Researcher: The starting design is a nanobody against coenzyme PQQ synthesis protein D (PqqD) from an unclassified Parcubacteria group organism.

Target: MSKTRPLIDDKKAKIGKSSLFKKTDEGLFVVNLKTGLYYTINGSGEHIWLAIKKGKKPRQIVKDLAKRFRIKIEKAEREVVSYLEKLEKEKLIIRCR

Starting nanobody: QVQLVESGGGLVQAGGSLRLSCAASGSTSGIKGMGWYRQAPGKQRELVAVITLSGDPIYADSVEGRSTISSDNAKNTVYLQLSSLKPEDTAVYYCNARVKTGDDLSVHPAYWGQGTQVTVSS

Predicted complex (target, then binder):
Amino acid sequence: MSKTRPLIDDKKAKIGKSSLFKKTDEGLFVVNLKTGLYYTINGSGEHIWLAIKKGKKPRQIVKDLAKRFRIKIEKAEREVVSYLEKLEKEKLIIRCR
Amino acid sequence: QVQLVESGGGLVQAGGSLRLSCAASGSTSGIKGMGWYRQAPGKQRELVAVITLSGDPIYADSVEGRSTISSDNAKNTVYLQLSSLKPEDTAVYYCNARVKTGDDLSVHPAYWGQGTQVTVSS
Repeated sequence: MSKTRPLIDDKKAKIGKSSLFKKTDEGLFVVNLKTGLYYTINGSGEHIWLAIKKGKKPRQIVKDLAKRFRIKIEKAEREVVSYLEKLEKEKLIIRCR
Repeated sequence: QVQLVESGGGLVQAGGSLRLSCAASGSTSGIKGMGWYRQAPGKQRELVAVITLSGDPIYADSVEGRSTISSDNAKNTVYLQLSSLKPEDTAVYYCNARVKTGDDLSVHPAYWGQGTQVTVSS
């Protein structure tokens, strides 16, 4: 498992035009205006979301996450890859080309 | 199981106001947020506003700052105050409740009311 090399696409993600969010006591409260669905994002997900908003590339997000949460870089990469895939599936972000 | 009952709709003149209510009953302890949606004839259902249990609102600009969402947790009721109504606000207004809002981005079961008609005459 530790030798598995996750594939990471280092092209920037952007918050989708239909995505609204607000910081709350429980984390980020996020709404997709196109689907009408809403979500709560917290913990590492909140960190990843805010990094996307700031325009950081995925590899930089991985480094920042690993440092902030004191986890191995390989674990941080898996978490970022998985979370970006979830965000894209929910149409909350757009992957740049 | 959660049941949602909307009320407060009706016919109103342009420039008028309405307060919509959504009362939740049943297994309400699992509700993590509630929202108001609307669907005009020939259009897709669209979000108007959502509110968290702690009372934090998020507004979609569909009514351009002419709506206020609020809650009364003691009554398990959420309100949508509509003001300065225009004919284009004519729609069926739906209440929604979501029972899980954690870091799971999968679609979760949402409960919907049957809707309340708002008709704004010119």

How does it sit?

Modeller: Mostly across the target's strands. Numbering each chain sequentially, binder G33, N96 and R98 hydrogen-bond to target Y38, CDR2 covers target F29 and V31, and binder L105 in CDR3 reaches a helix. Every structure and binding effect here is computed, not measured.

Researcher: Take the substitutions G to E at position 33, A to I at 97 and S to A at 106. G33's backbone hydrogen-bonds to target Y38, A97 grazes it, and S106 has no lasting contact. Is binding left intact?

Modeller: No, predicted binding is severely impaired, with no reliable placement on the target. Larger side chains may crowd target Y38. The starting design remains the parent, the best so far.

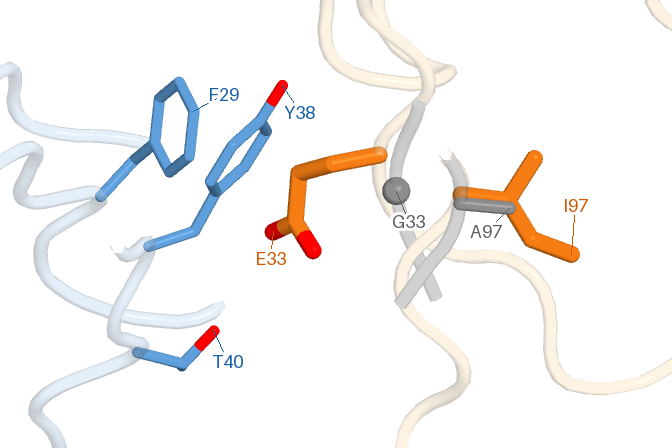
G to E at 33 and A to I at 97 near target F29, Y38 and T40, with old side chains gray, new ones orange and target residues blue. Dashes in these pictures mark polar contacts in a single prediction; the text counts only contacts that most of the models share.

Researcher: Next, P to W at position 57, G to L at 102 and D to T at 103. Only P57 holds the target, through a backbone hydrogen bond to K22. Claim: variant and parent bind about equally. True or false?

Modeller: False; the variant is predicted to bind worse, and its position is uncertain. A backbone bond needs no particular side chain, so the contacts leave this unexplained.

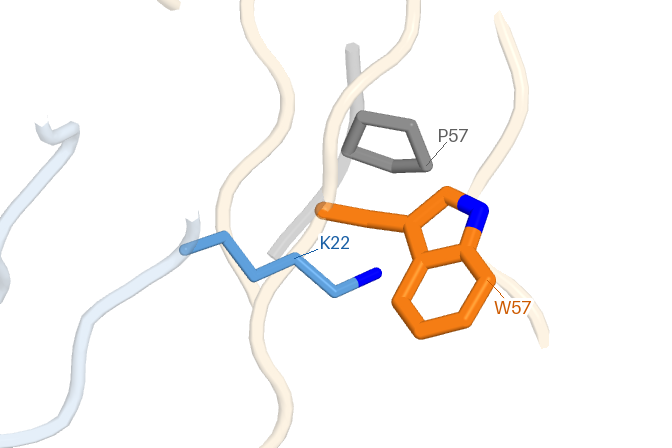
P to W at 57 beside target K22.

Researcher: What is the expected outcome of R to Q at position 98, T to A at 101 and D to G at 103? R98 lies against target Y38 and hydrogen-bonds with it; the others make no regular contact.

Modeller: Probably diminished binding. No dependable pose emerges. Glutamine is shorter than arginine and may hold target Y38 less well, though the loop substitutions could contribute.

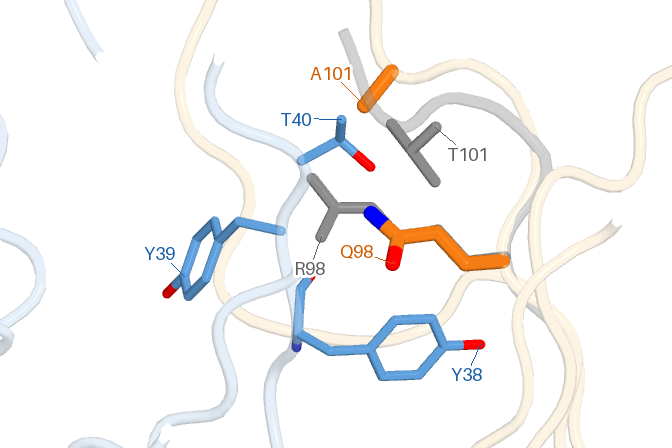
R to Q at 98 and T to A at 101, overlaid on the parent's pose, with target Y38, Y39 and T40.

Researcher: Evaluate I to T at position 58, R to Y at 98 and G to A at 102. I58 nestles among target L20, K22, F29 and V31, R98 holds target Y38, and G102 is free of the target.

Modeller: Predicted affinity decreases sharply, and the complex is poorly defined. Threonine puts a hydroxyl in a largely hydrophobic patch while arginine's bonding group disappears; either could be costly.

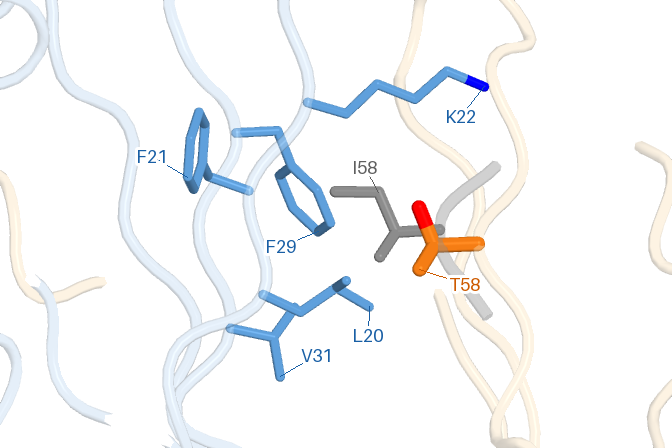
I to T at 58 among target L20, F21, K22, F29 and V31.

Researcher: Does I to T at position 58, with T to D at 101 and L to F at 105, beat the parent's affinity? I58 fills that same patch, T101 has no stable partner, and L105 touches target Y39, I41, Y83, K86 and L87.

Modeller: No, predicted affinity is far poorer, without a trustworthy pose. Besides the polar change at 58, a rigid ring may fit badly where leucine sits between strand and helix.

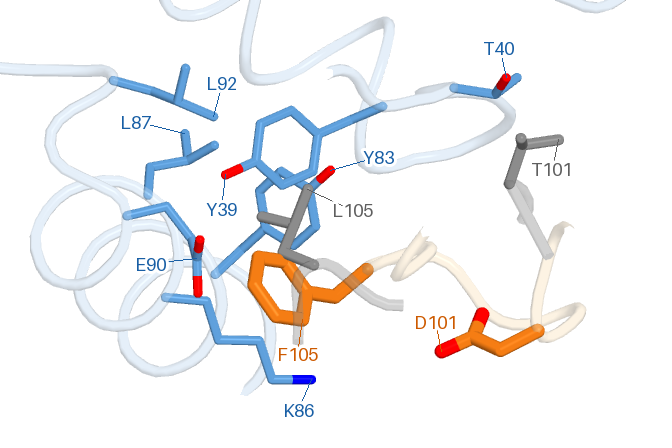
L to F at 105 and T to D at 101, overlaid on the parent's pose, near target Y39, Y83, K86 and L87.

Researcher: Consider K to F at position 32, T to D at 52 and G to D at 102. T52 rests on target F29; the others have no persistent contact. Does binding stay intact?

Modeller: Yes, and predicted binding improves greatly, making this the parent. F32 lies against target F29, Y38, Y39 and T40. D52 still meets target F29, and D102 stays free. Binder L47 also gains target G36, and binder K100 forms a salt bridge with target E26. A phenyl ring on this aromatic surface is the likeliest benefit, though it is not isolated.

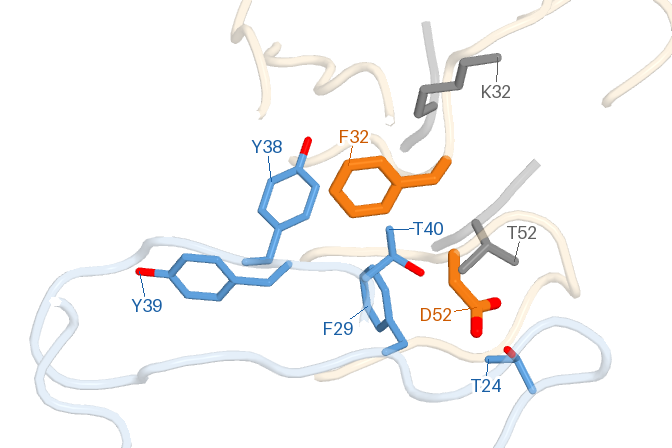
K to F at 32 and T to D at 52 with target T24, F29, Y38, Y39 and T40.

Researcher: Now L to R at position 53, R to Q at 98 and A to E at 110. Only R98 engages the target, at Y38. True or false: this binds about as well as the new parent?

Modeller: False; it is modelled to bind worse. Q98 keeps its own backbone bond and packing with target Y38, but loses arginine's bond to that residue's backbone, a plausible cause. R53 and E110 find no regular partner.

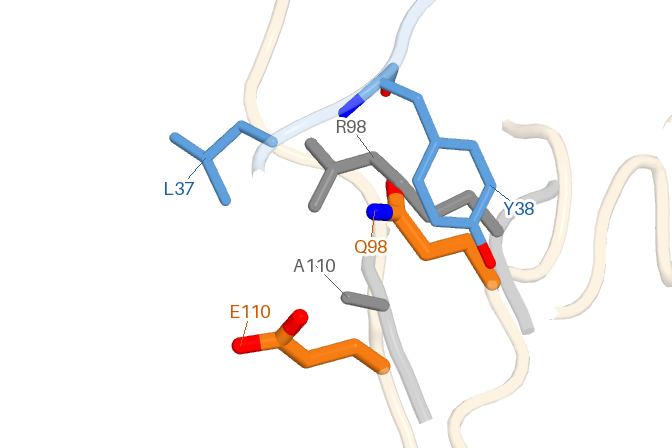
R to Q at 98 and A to E at 110 with target L37 and Y38.

Researcher: What should we expect from F to E at position 32, G to V at 35 and L to N at 105? F32 covers the aromatic surface, G35 grazes target Y38, and L105 now touches target Y39, I41, Y83, L87 and E90.

Modeller: Probably much diminished binding, with no settled pose. Both hydrophobic side chains become polar, and burying polar groups without partners is generally costly.

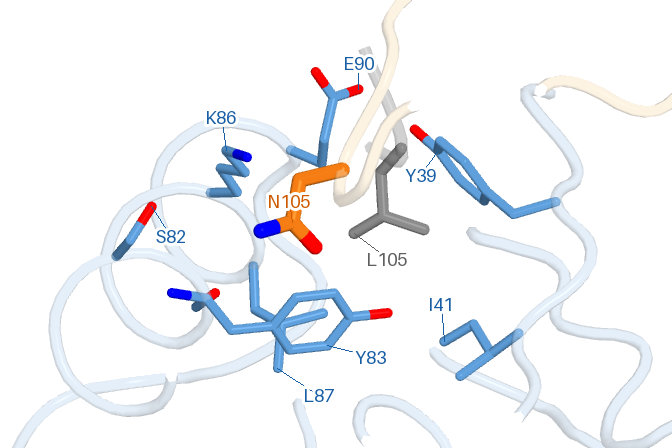
L to N at 105, overlaid on the parent's pose, near target Y39, I41, Y83, L87 and E90.

Researcher: Evaluate F to L at position 32, G to Q at 35 and R to G at 98. All the original residues touch target Y38, G35 only lightly.

Modeller: Computed affinity falls steeply, and the placement is unreliable. Losing both a ring and an arginine probably strips support from target Y38, so leucine cannot be judged alone.

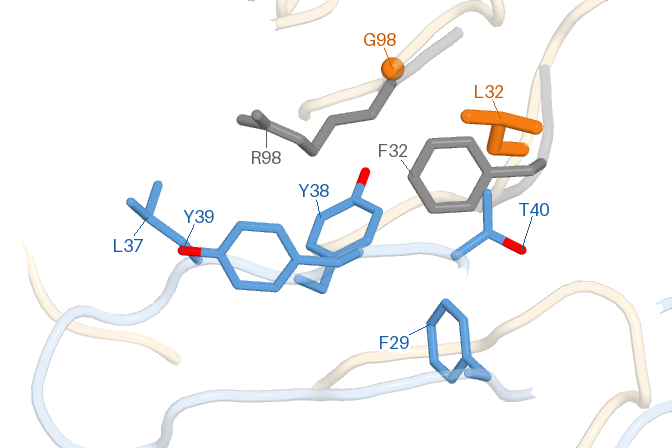
F to L at 32 and R to G at 98, overlaid on the parent's pose, with target F29, L37, Y38, Y39 and T40.

Researcher: Does F to R at position 32, with G to A at 35, give better affinity? Again, F32 spans target F29, Y38, Y39 and T40, while G35 skims Y38.

Modeller: No, far poorer predicted affinity. R32 leaves those residues for a salt bridge with target E26, and A35 presses on target Y38. An exposed ion pair apparently cannot replace the ring's packing, although alanine may share the blame.

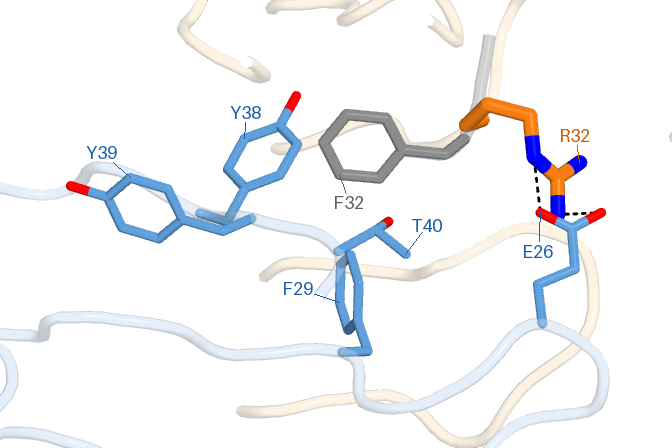
F to R at 32 with target E26, F29, Y38, Y39 and T40.

Researcher: Take F to K at position 32, replacing that ring with the original residue, and P to A at 57, whose backbone bonds to target K22. Does binding survive intact?

Modeller: No, predicted binding is badly impaired and the pose becomes uncertain. Lysine made no lasting contact in the starting design, so losing the ring is the likelier cause.

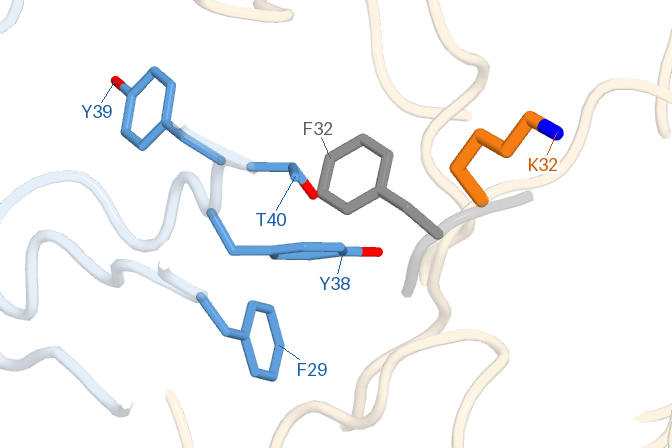
F to K at 32 with target F29, Y38, Y39 and T40.

Researcher: Next, I to Y at position 51, I to V at 58 and N to V at 96. I51 brushes target F29, I58 fills its hydrophobic patch, and N96 touches and hydrogen-bonds to target Y38. Is the claim of about equal binding true?

Modeller: It is false; predicted binding is much worse, with no convincing pose. Valine cannot make asparagine's side-chain bond and offers less bulk at 58, while tyrosine may disturb CDR2. Their shares cannot be separated.

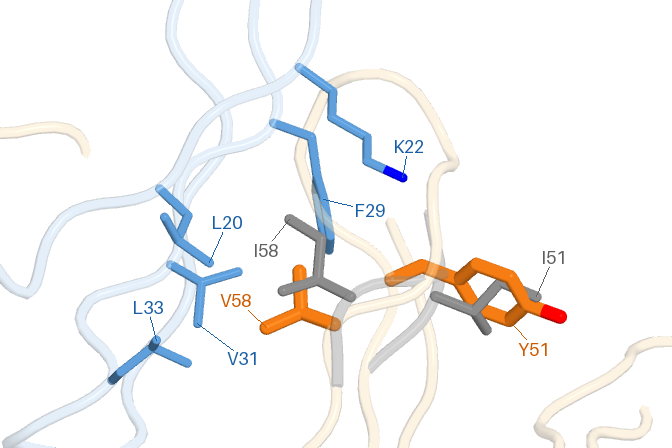
I to V at 58 and I to Y at 51, overlaid on the parent's pose, with target L20, K22, F29, V31 and L33.

Researcher: What is expected of G to Y at position 33, I to Y at 58 and N to S at 96? G33 and N96 bond to target Y38; I58 sits against target L20, K22, F29 and V31.

Modeller: Probably greatly diminished binding. The binder has no well-defined position. The tyrosines may be too bulky, and serine may fall short of target Y38.

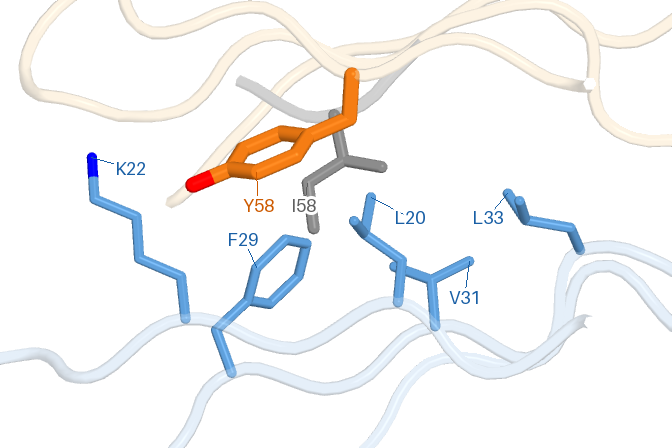
I to Y at 58 with target L20, K22, F29, V31 and L33.

Researcher: Evaluate P to A at position 57 with V to P at 107. P57 has its backbone bond to target K22, and V107 has no consistent contact.

Modeller: Predicted affinity increases, and this becomes the parent. A57 keeps the bond and P107 brushes target E90. Binder D56 and I58 pick up target T24 and F21 respectively, while the F32, L47 and K100 contacts with target F29, G36 and E26 lapse. Proline may steady CDR3, or alanine may let CDR2 settle. Alanine's presence here also suggests that lysine at 32 caused the earlier loss.

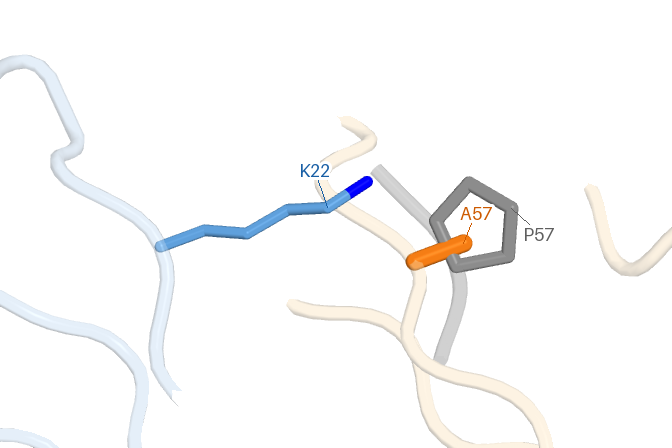
P to A at 57 beside target K22.

Researcher: Do L to R at position 53, T to G at 101 and H to A at 108 improve on this parent's affinity? None of those residues regularly touches the target.

Modeller: Yes, predicted affinity is better, and all are carried forward. The replacements make no regular contact either, so the interface does not explain the gain. Arginine at 53 also appeared in a weaker variant, which points that loss toward 98 or 110.

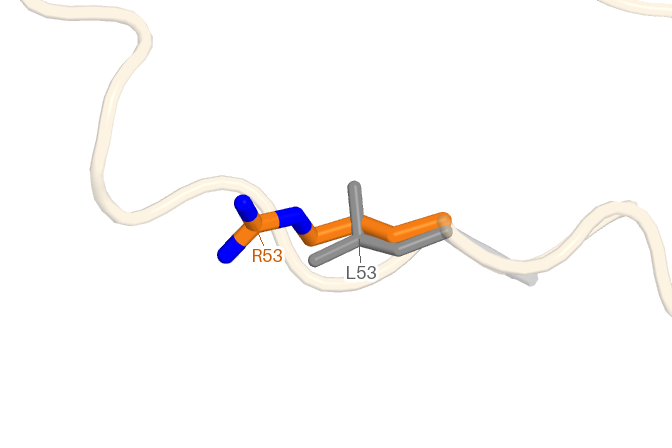
L to R at 53, with no target residue close enough to draw.

Researcher: Is binding left intact by V to K at position 50 and A to I at 57? V50 lies against target F29, V31 and Y38; A57's backbone bonds to target K22.

Modeller: No, modelled binding is heavily impaired, with no credible pose. Lysine would push a charge into the hydrophobic centre, my main suspicion, though isoleucine could also interfere.

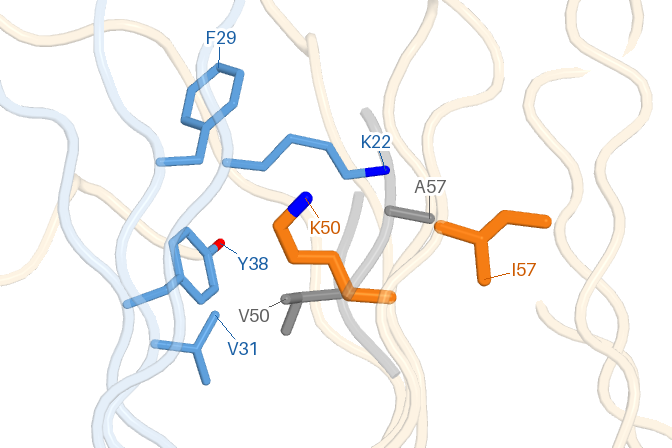
V to K at 50 and A to I at 57 with target K22, F29, V31 and Y38.

Researcher: Take F to T at position 32, V to Y at 50 and I to M at 58. F32 covers target Y38, Y39 and T40, while V50 and I58 share target F29 and V31. About equal binding: true or false?

Modeller: False; the variant is predicted to bind far worse and cannot be placed reliably. Threonine gives up the ring, tyrosine may overfill valine's space, and methionine trades a branched shape for a flexible one.

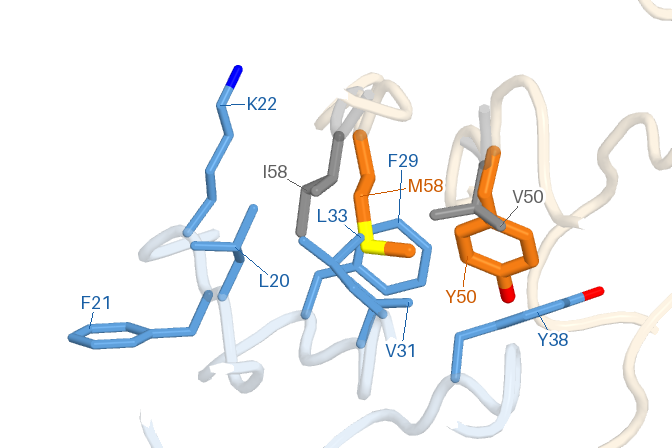
I to M at 58 and V to Y at 50, overlaid on the parent's pose, near target L20, F21, F29, V31 and Y38.

Researcher: What is the expected outcome of G to H at position 33, D to E at 56 and N to T at 96? G33 and N96 hydrogen-bond to target Y38, and D56 rests on target T24.

Modeller: Probably much diminished binding. H33 touches target F29 and Y38, and E56 forms a salt bridge with target K22, but both hydrogen bonds vanish and T96 loses contact. Binder L47 gains target L33 and binder D104 bonds to target Y83, while binder F32 loses target Y38 and Y39, and binder V50 loses target V31. The new contacts seemingly cannot repay disruption around target Y38.

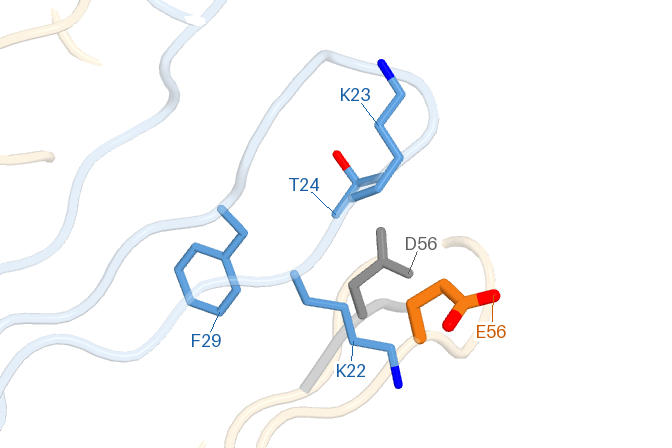
D to E at 56 with target K22, K23, T24 and F29.

Researcher: Which design comes out best overall?

Modeller: The current parent, carrying F32, D52, R53, A57, G101, D102, P107 and A108. Its modelled interface is confident, and its predicted binding far exceeds the start's.

Best design: QVQLVESGGGLVQAGGSLRLSCAASGSTSGIFGMGWYRQAPGKQRELVAVIDRSGDAIYADSVEGRSTISSDNAKNTVYLQLSSLKPEDTAVYYCNARVKGDDDLSPAPAYWGQGTQVTVSS

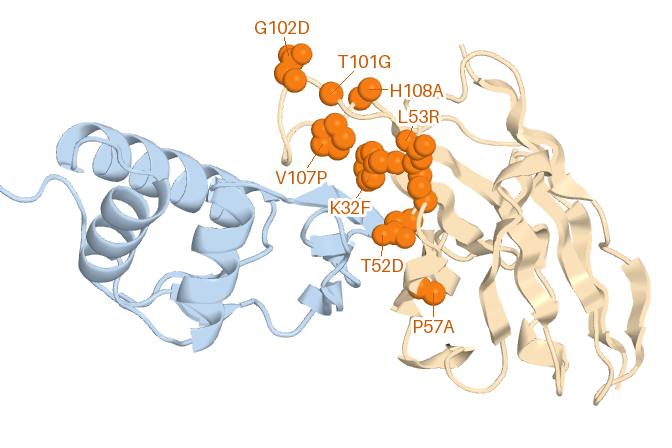
The final complex, with target pale blue, binder pale orange and side chains differing from the start as orange spheres.

Researcher: What does this target want from a binder?

Modeller: The predictions favor surrounding target Y38 with phenylalanine at binder position 32, glycine at 33, and the hydrogen bonds of N96 and R98. They favor branched hydrophobic side chains at 50 and 58 over target F29 and V31, and leucine at 105 between target Y39, I41 and the helix bearing Y83 and L87. Around the edges, binder Y37 and A57 hydrogen-bond to target G36 and K22, and binder D103 pairs with target K86.

They disfavor added bulk at 33, 35 or 50, polar replacements at 32, 50, 58 or 105, and trading central packing for peripheral salt bridges. Because substitutions always came in groups, each single-position preference remains an inference.